# An antibody Fv against a putative restriction endonuclease domain

The target is a putative restriction endonuclease domain-containing protein from a candidate division KSB1 bacterium.

Target sequence: MAPDLAIEILSPSASFDKVMEKVEEYLPAGVKIVWLIISSTREVLACKPEGKHSVRDVLTAPELLPGFALPVQDIFAGVEAAPVSQ

Starting Fv, numbered sequentially along each chain: VH: EVQLVESGGGLVKPGGSLKLSCAASGFTISDYHMSWVRQSPEKRLEWVATIGKRTSFKYYPDSVKGRFTISRDNAKNTLYLQMSSLRSDDTAIYYCTRNKLSSTAFDYWGQGTILTVSS VL: DIVVTQSPKFMSTSAGDRVSITCKARQDIYDSLNWYQQKPGQSPKLLIYRASTRHTGVPDRFTGSGSGTDFTLTISSVQSEDVADYFCQQSDTLPLTFGAGTKLELK

Backbone model:
């Protein structure tokens, strides 16, 4: 039985291989929404069967969690962003 | 035997459009992530696009995002790359590639089709 | 973008020699590094994936090693058919990026 929402917190070590693996595993299995928490870019990749988009401001899921709103910066509070190349 | 055969390359003026095709045989295209990789005249390799095997999610570098579209027709076992707003630095050999099942490495490559963008 | 830097750019060697090509990433990419061979007039082919795993059909004289930022492709006894360009490629972070290549020639 697939959950309605899957949340994957990707460590800085997680590769693109892992992103592809999780998306291609969860959505075809019937998960309705996948949130990939990406520490290196400080974003959430929100994936549904119809498409994906990057969330950098406020994370919502009104179809599953009415009224839920989480500022993305709060997800990463106390976590430093990946070093910016100079 | 796995084969990838690209076609549709040619000479195009800047700002023009072109669609590349890649006929796959020896495997079912919908079982694999599929990609396009190009090689410049200076022999530099650049990843151009990937399409997910089940979701058909599309991934691109910023250099082509908004101008190129990867797609596939599973019934024809064929991968496509629609290119628009072409620039001289898009001149390259374009390879159709298959991604390995256990990684995103490119385990099979076609022979390539040549795109030249010149005024 | 994660830059991967190959060295040397050119290598001239004799048949039977042991050679090494290095690939350095600007940041930790763990084991997400692949190696490709492109013989003259041909398309690239996969040699090594995940830093050290040999792709099917690749001779065991080709060995990949390293992790983190420093990676090496070693050919233990160069054969005439190994004359080619060699490319590393990282798959840790989009965009997927390639090194500039190493051209291997025989003397």

All structures and binding outcomes here are computer predictions, not measurements.

## Around target F16 and E24

The first mutant combines light-chain L94D and L96F, and predicted binding is reduced. In the baseline, initially the starting design, both CDR-L3 leucines lie against target F16. The mutant cannot be placed reliably, so its contacts are unknown, but a charge or extra bulk may suit that aromatic ring poorly.

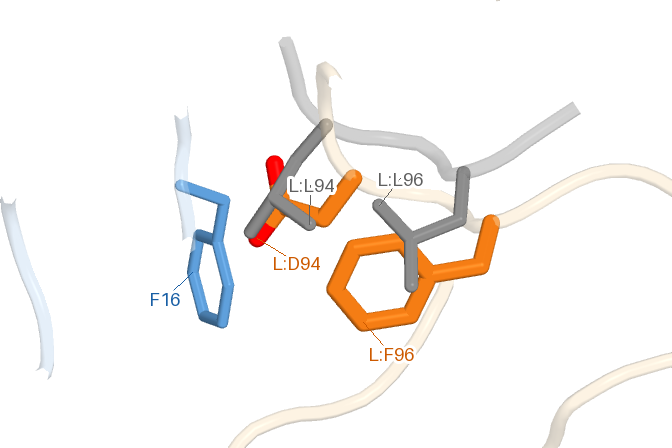
Light-chain L94D and L96F beside target F16, with old side chains gray, new ones orange and target residues blue. Each close-up shows one of several predicted models, with close polar atoms joined by dashes; the text follows the consensus of the predictions, so the two can differ.

Heavy-chain T55I with light-chain L96W is predicted to impair binding. T55, in CDR-H2, hydrogen-bonds to target E24 through both backbone and side chain, and touches L27. Isoleucine lacks the hydroxyl, while tryptophan might crowd target F16. An uncertain pose leaves both explanations open.

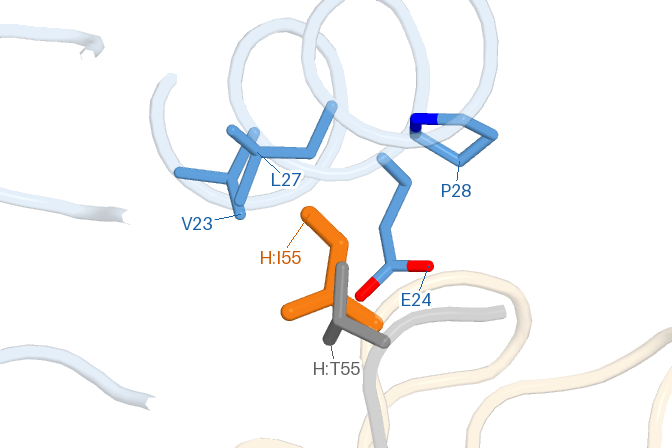
Heavy-chain T55I laid onto the earlier pose, near target V23, E24, L27 and P28.

With heavy-chain T55S and light-chain L94I, the modelled interaction gets weaker, and no dependable pose emerges. Serine keeps threonine's hydroxyl but drops its methyl, and isoleucine branches differently from leucine. Shape may therefore matter at either site.

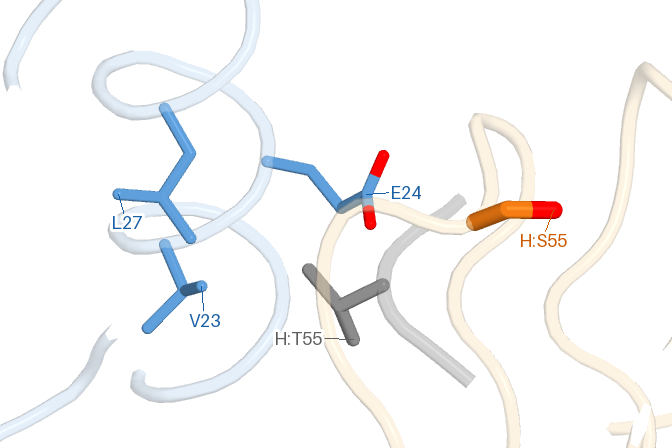
Heavy-chain T55S near target V23, E24 and L27.

## The heavy-chain loops and their light-chain neighbours

Heavy-chain T104K plus light-chain Y30S has a negative predicted effect. T104, in CDR-H3, touches target F16 and hydrogen-bonds to D17, while Y30, in CDR-L1, covers target P12 and S13. The new placement is unclear. Lysine may be too long, or serine too small to replace the ring.

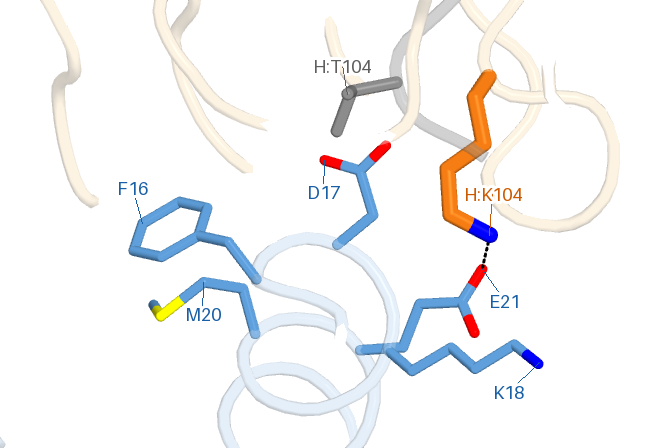
Heavy-chain T104K among target F16, D17, K18, M20 and E21.

Heavy-chain F57M alone reduces predicted binding. The CDR-H2 phenylalanine contacts target V23, L27, C47, G51 and K52, and the mutant has no trustworthy pose. In this baseline, flexible methionine may be a poor substitute for the broad ring.

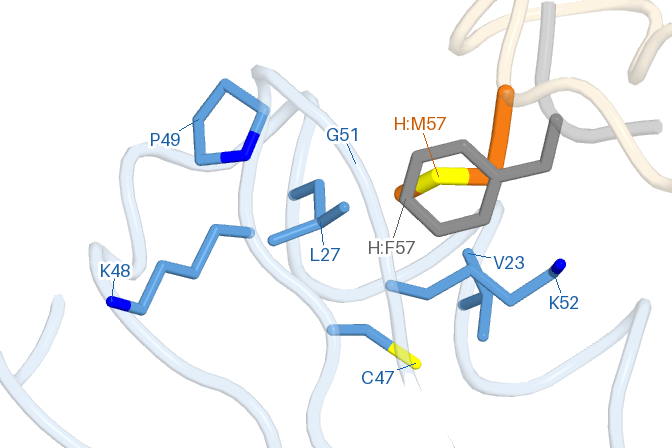
Heavy-chain F57M with target V23, L27, C47, K48, P49, G51 and K52.

For heavy-chain T104R with light-chain D92T, the predicted effect is negative. D92, in CDR-L3, forms a backbone-to-backbone hydrogen bond with target F16, which threonine could in principle keep. Arginine could pair with target D17, yet the pose is unresolved, so no such pairing can be confirmed.

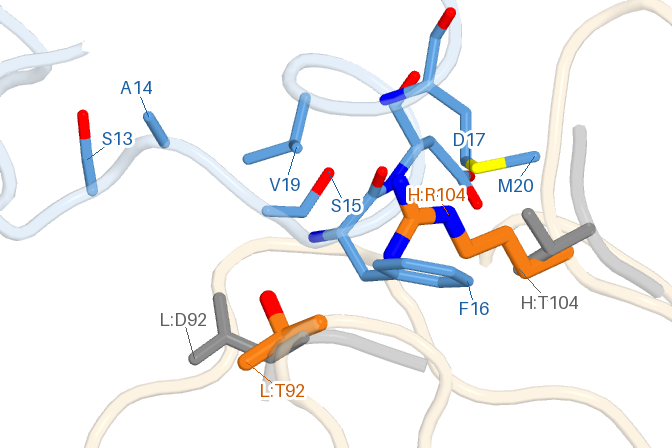
Heavy-chain T104R and light-chain D92T laid onto the earlier pose, near target S13–D17, V19 and M20.

Heavy-chain H33W weakens the modelled interaction. This CDR-H1 histidine rests against target M20 and E24. The larger indole may not fit there, though the mutant's placement is too uncertain to show a clash.

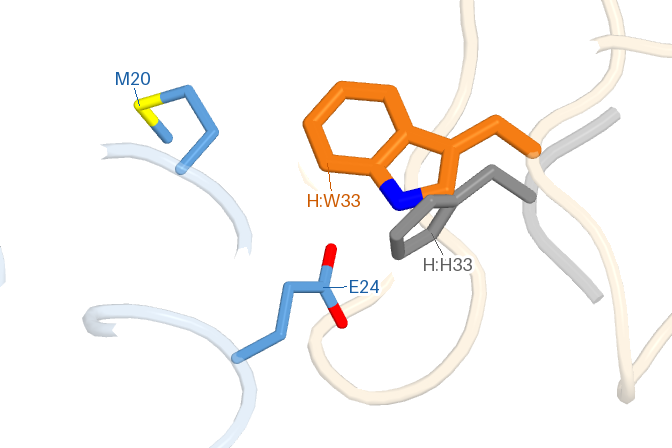
Heavy-chain H33W beside target M20 and E24.

Heavy-chain T104H is predicted to impair binding, again without a reliable pose. Lysine, arginine and histidine are all larger than threonine, suggesting limited room beside target F16 and D17, although only histidine is tested alone.

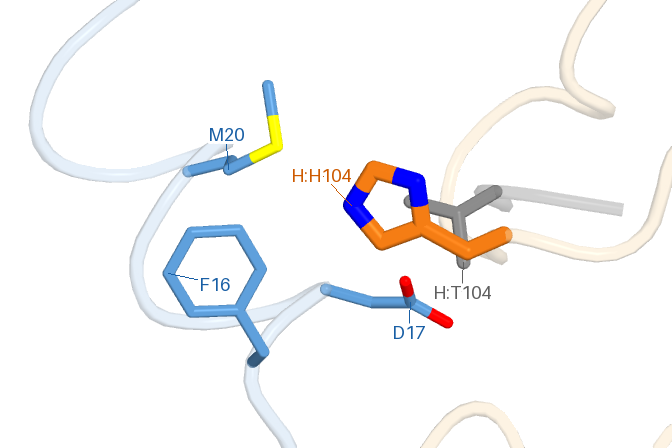
Heavy-chain T104H near target F16, D17 and M20.

When heavy-chain T55S is paired with light-chain Y30D, predicted binding is reduced. One change trims the side chain beside target E24 and L27, and the other swaps the ring over target P12 for a small acid. Either could cost contact, but the pose is too doubtful to tell.

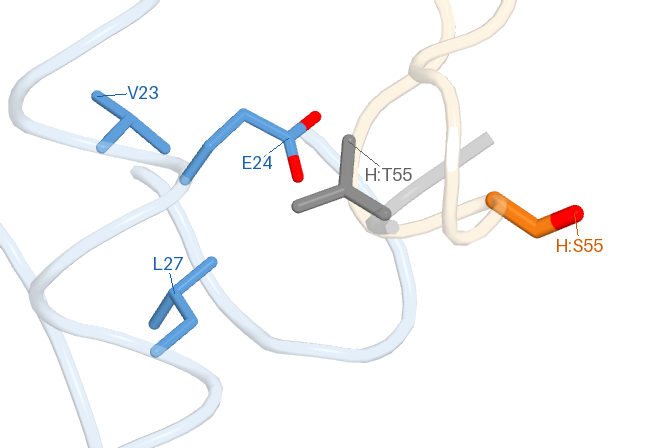
Heavy-chain T55S beside target V23, E24 and L27.

With heavy-chain T55H alone, the modelled interaction gets weaker and the placement is unsettled. Considered alongside the isoleucine and serine mutants, this suggests that the site at target E24 and L27 prefers threonine's combination of compact branching and a hydroxyl.

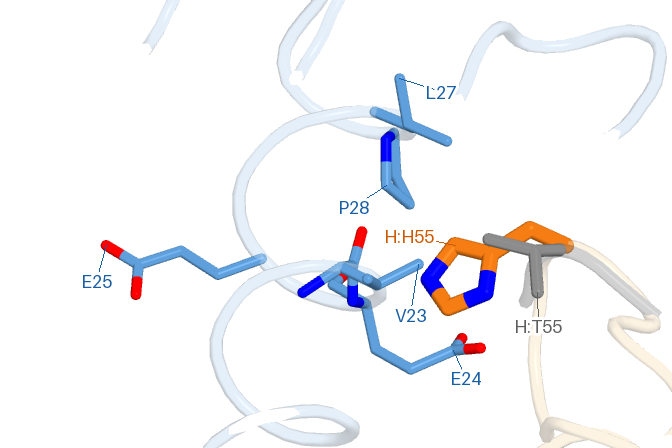
Heavy-chain T55H laid onto the earlier pose, near target V23, E24, E25, L27 and P28.

## CDR-L3 and the target's P12–S15 loop

Light-chain D92K is predicted to improve binding greatly. Lysine keeps aspartate's backbone bond to target F16, adds hydrogen bonds to the backbone of P12, S13 and A14, and touches S15. Its long side chain ends in an amine that can donate to carbonyl oxygens, as aspartate's carboxylate cannot, which probably explains the gain. Heavy-chain T55 also gains contact with target P28. This mutant becomes the baseline.

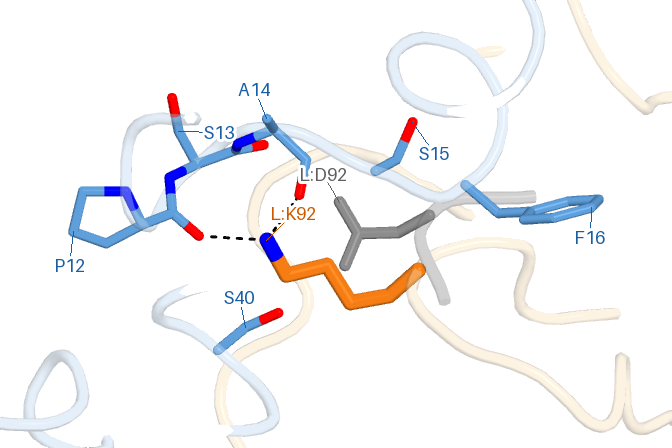
Light-chain D92K with target P12, S13, A14, S15, F16 and S40.

## CDR-H2 and CDR-L1

Heavy-chain F57A with Y59F makes the modelled interaction much weaker. Alanine only grazes target V23, giving up the ring's broad contact. Phenylalanine at 59 keeps tyrosine's contacts with target F16, M20 and K52 and adds L45. The emptied space at 57 is the likelier cause, though the missing hydroxyl may contribute.

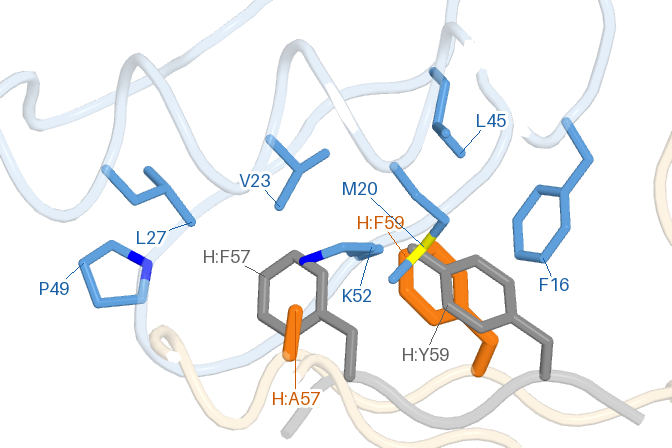
Heavy-chain F57A and Y59F near target F16, M20, V23, L27, L45, P49 and K52.

The predicted effect of heavy-chain Y59A with light-chain D28T is strongly negative. Alanine loses target F16 and M20 and scarcely reaches K52, and heavy-chain T55 loses its backbone bond to target E24. Neither residue at light-chain 28 makes steady contact, which points toward the lost tyrosine.

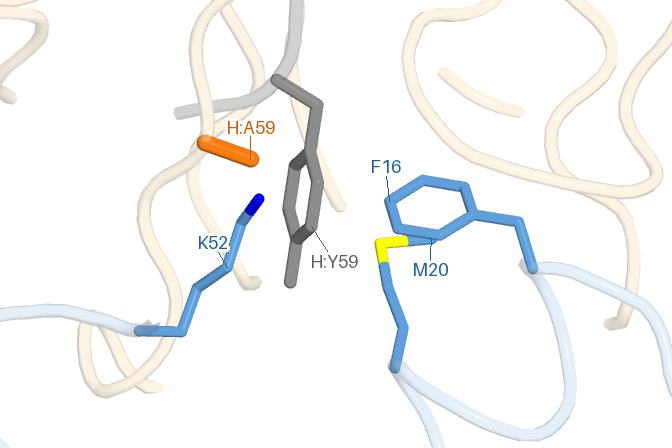
Heavy-chain Y59A near target F16, M20 and K52.

Heavy-chain R54H with light-chain Y30L sharply reduces predicted binding. Histidine retains arginine's backbone bond to target E24 and its contact with P28. Leucine keeps target S13 but loses P12, perhaps because proline sits better against an aromatic face. Heavy-chain T50 and T55 also lose target M20 and P28, respectively, so the cause remains uncertain.

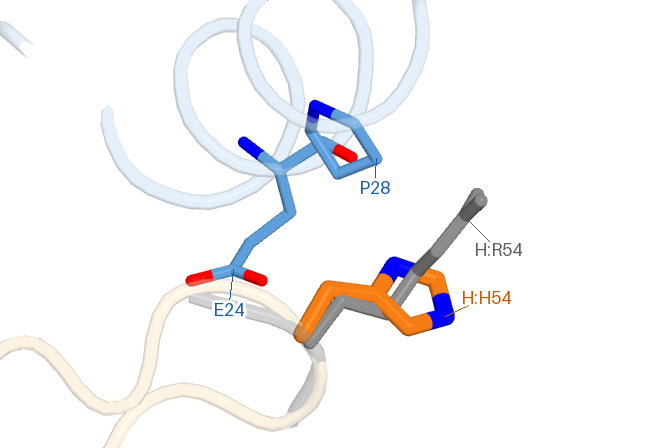
Heavy-chain R54H beside target E24 and P28.

Heavy-chain Y59L plus light-chain D28R is predicted to impair binding. Leucine still reaches target F16, M20 and K52, while arginine just brushes target P83. Among other shifts, heavy-chain K58 loses its backbone bond to target K52. Leucine may support this loop less well than tyrosine, but its effect is not isolated.

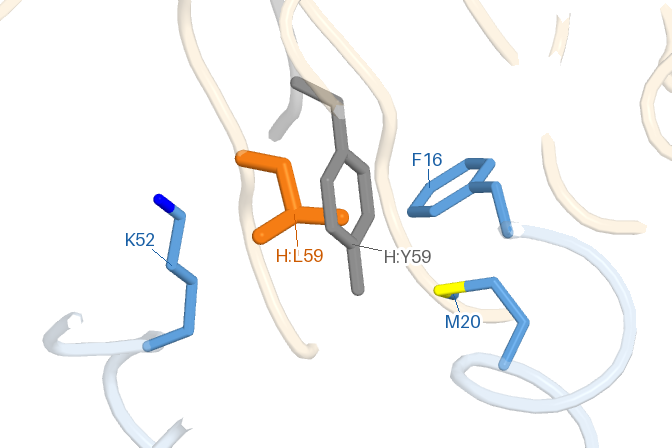
Heavy-chain Y59L near target F16, M20 and K52.

## CDR-H2 and CDR-L3

With heavy-chain K53Y and F57M, predicted binding is improved. Tyrosine lies against target E24, as lysine did. Methionine keeps target V23, G51 and K52 but loses L27 and C47. Heavy-chain T104 loses its hydrogen bonds to target D17, while light-chain R26 gains a backbone bond to target S85. These contacts do not readily explain the gain. Since F57M alone was unfavorable earlier, either the tyrosine or the light-chain K92 background may make the difference. Both changes enter the baseline.

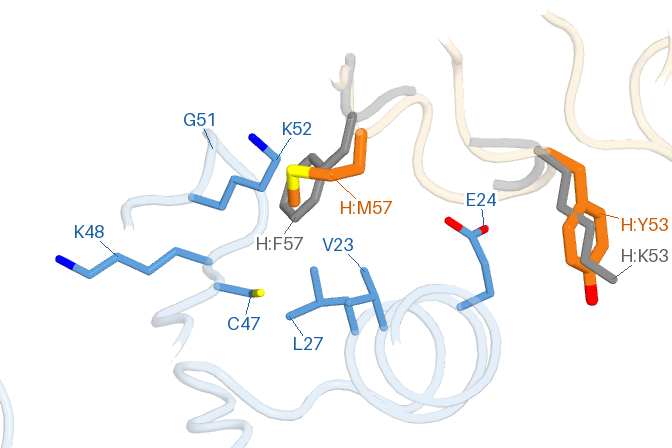
Heavy-chain K53Y and F57M with target V23, E24, L27, C47, K48, G51 and K52.

Light-chain S91D with L94P makes the modelled interaction stronger. Aspartate preserves serine's backbone bond to target F16, and proline touches the ring as leucine did. Light-chain K92 gains contact with target A14 and S15, and light-chain L96 with F16. Proline may stiffen CDR-L3 in a useful shape, though neither change is tested alone. Both are carried forward.

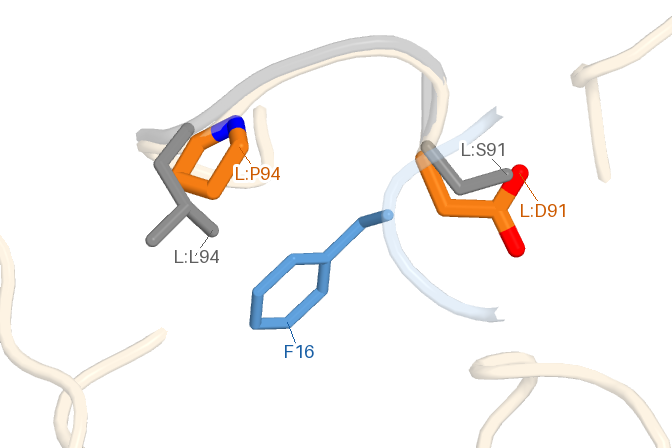
Light-chain S91D and L94P beside target F16.

## The whole interface

The best design carries heavy-chain K53Y and F57M and light-chain S91D, D92K and L94P. Its predicted binding is greatly improved over the start, and its interface is modelled with confidence.

Final Fv: VH: EVQLVESGGGLVKPGGSLKLSCAASGFTISDYHMSWVRQSPEKRLEWVATIGYRTSMKYYPDSVKGRFTISRDNAKNTLYLQMSSLRSDDTAIYYCTRNKLSSTAFDYWGQGTILTVSS VL: DIVVTQSPKFMSTSAGDRVSITCKARQDIYDSLNWYQQKPGQSPKLLIYRASTRHTGVPDRFTGSGSGTDFTLTISSVQSEDVADYFCQQDKTPPLTFGAGTKLELK

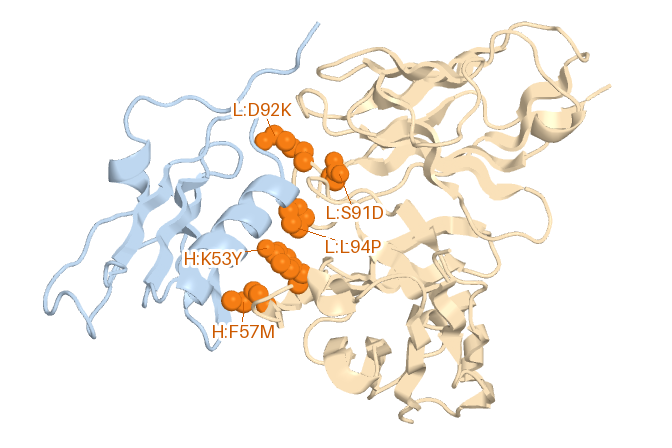
The final complex, with the target pale blue, the binder pale orange and changed side chains as orange spheres.

The predictions most clearly favor a long hydrogen-bond donor, lysine, at light-chain 92, reaching the target's P12–A14 backbone. Target F16 is held by backbone bonds from light-chain 91 and 92 and by nonpolar side chains, proline and leucine, at 94 and 96.

Along the target's helical face, they favor histidine at heavy-chain 33, threonines at 55 and 104, and a sizeable hydrophobic residue at 57, with methionine favored only in the design carrying heavy-chain Y53 and light-chain K92. Tyrosines appear to suit heavy-chain 59, across target F16, M20 and K52, and light-chain 30, over target P12, although that evidence comes from paired changes.

The predictions argue against extra bulk at heavy-chain 33, 55 and 104 and, less directly, against aromatics at light-chain 96 or alanine at heavy-chain 57 and 59. A nearby target acid is not enough reason to add a positive charge, since fit appears to matter more.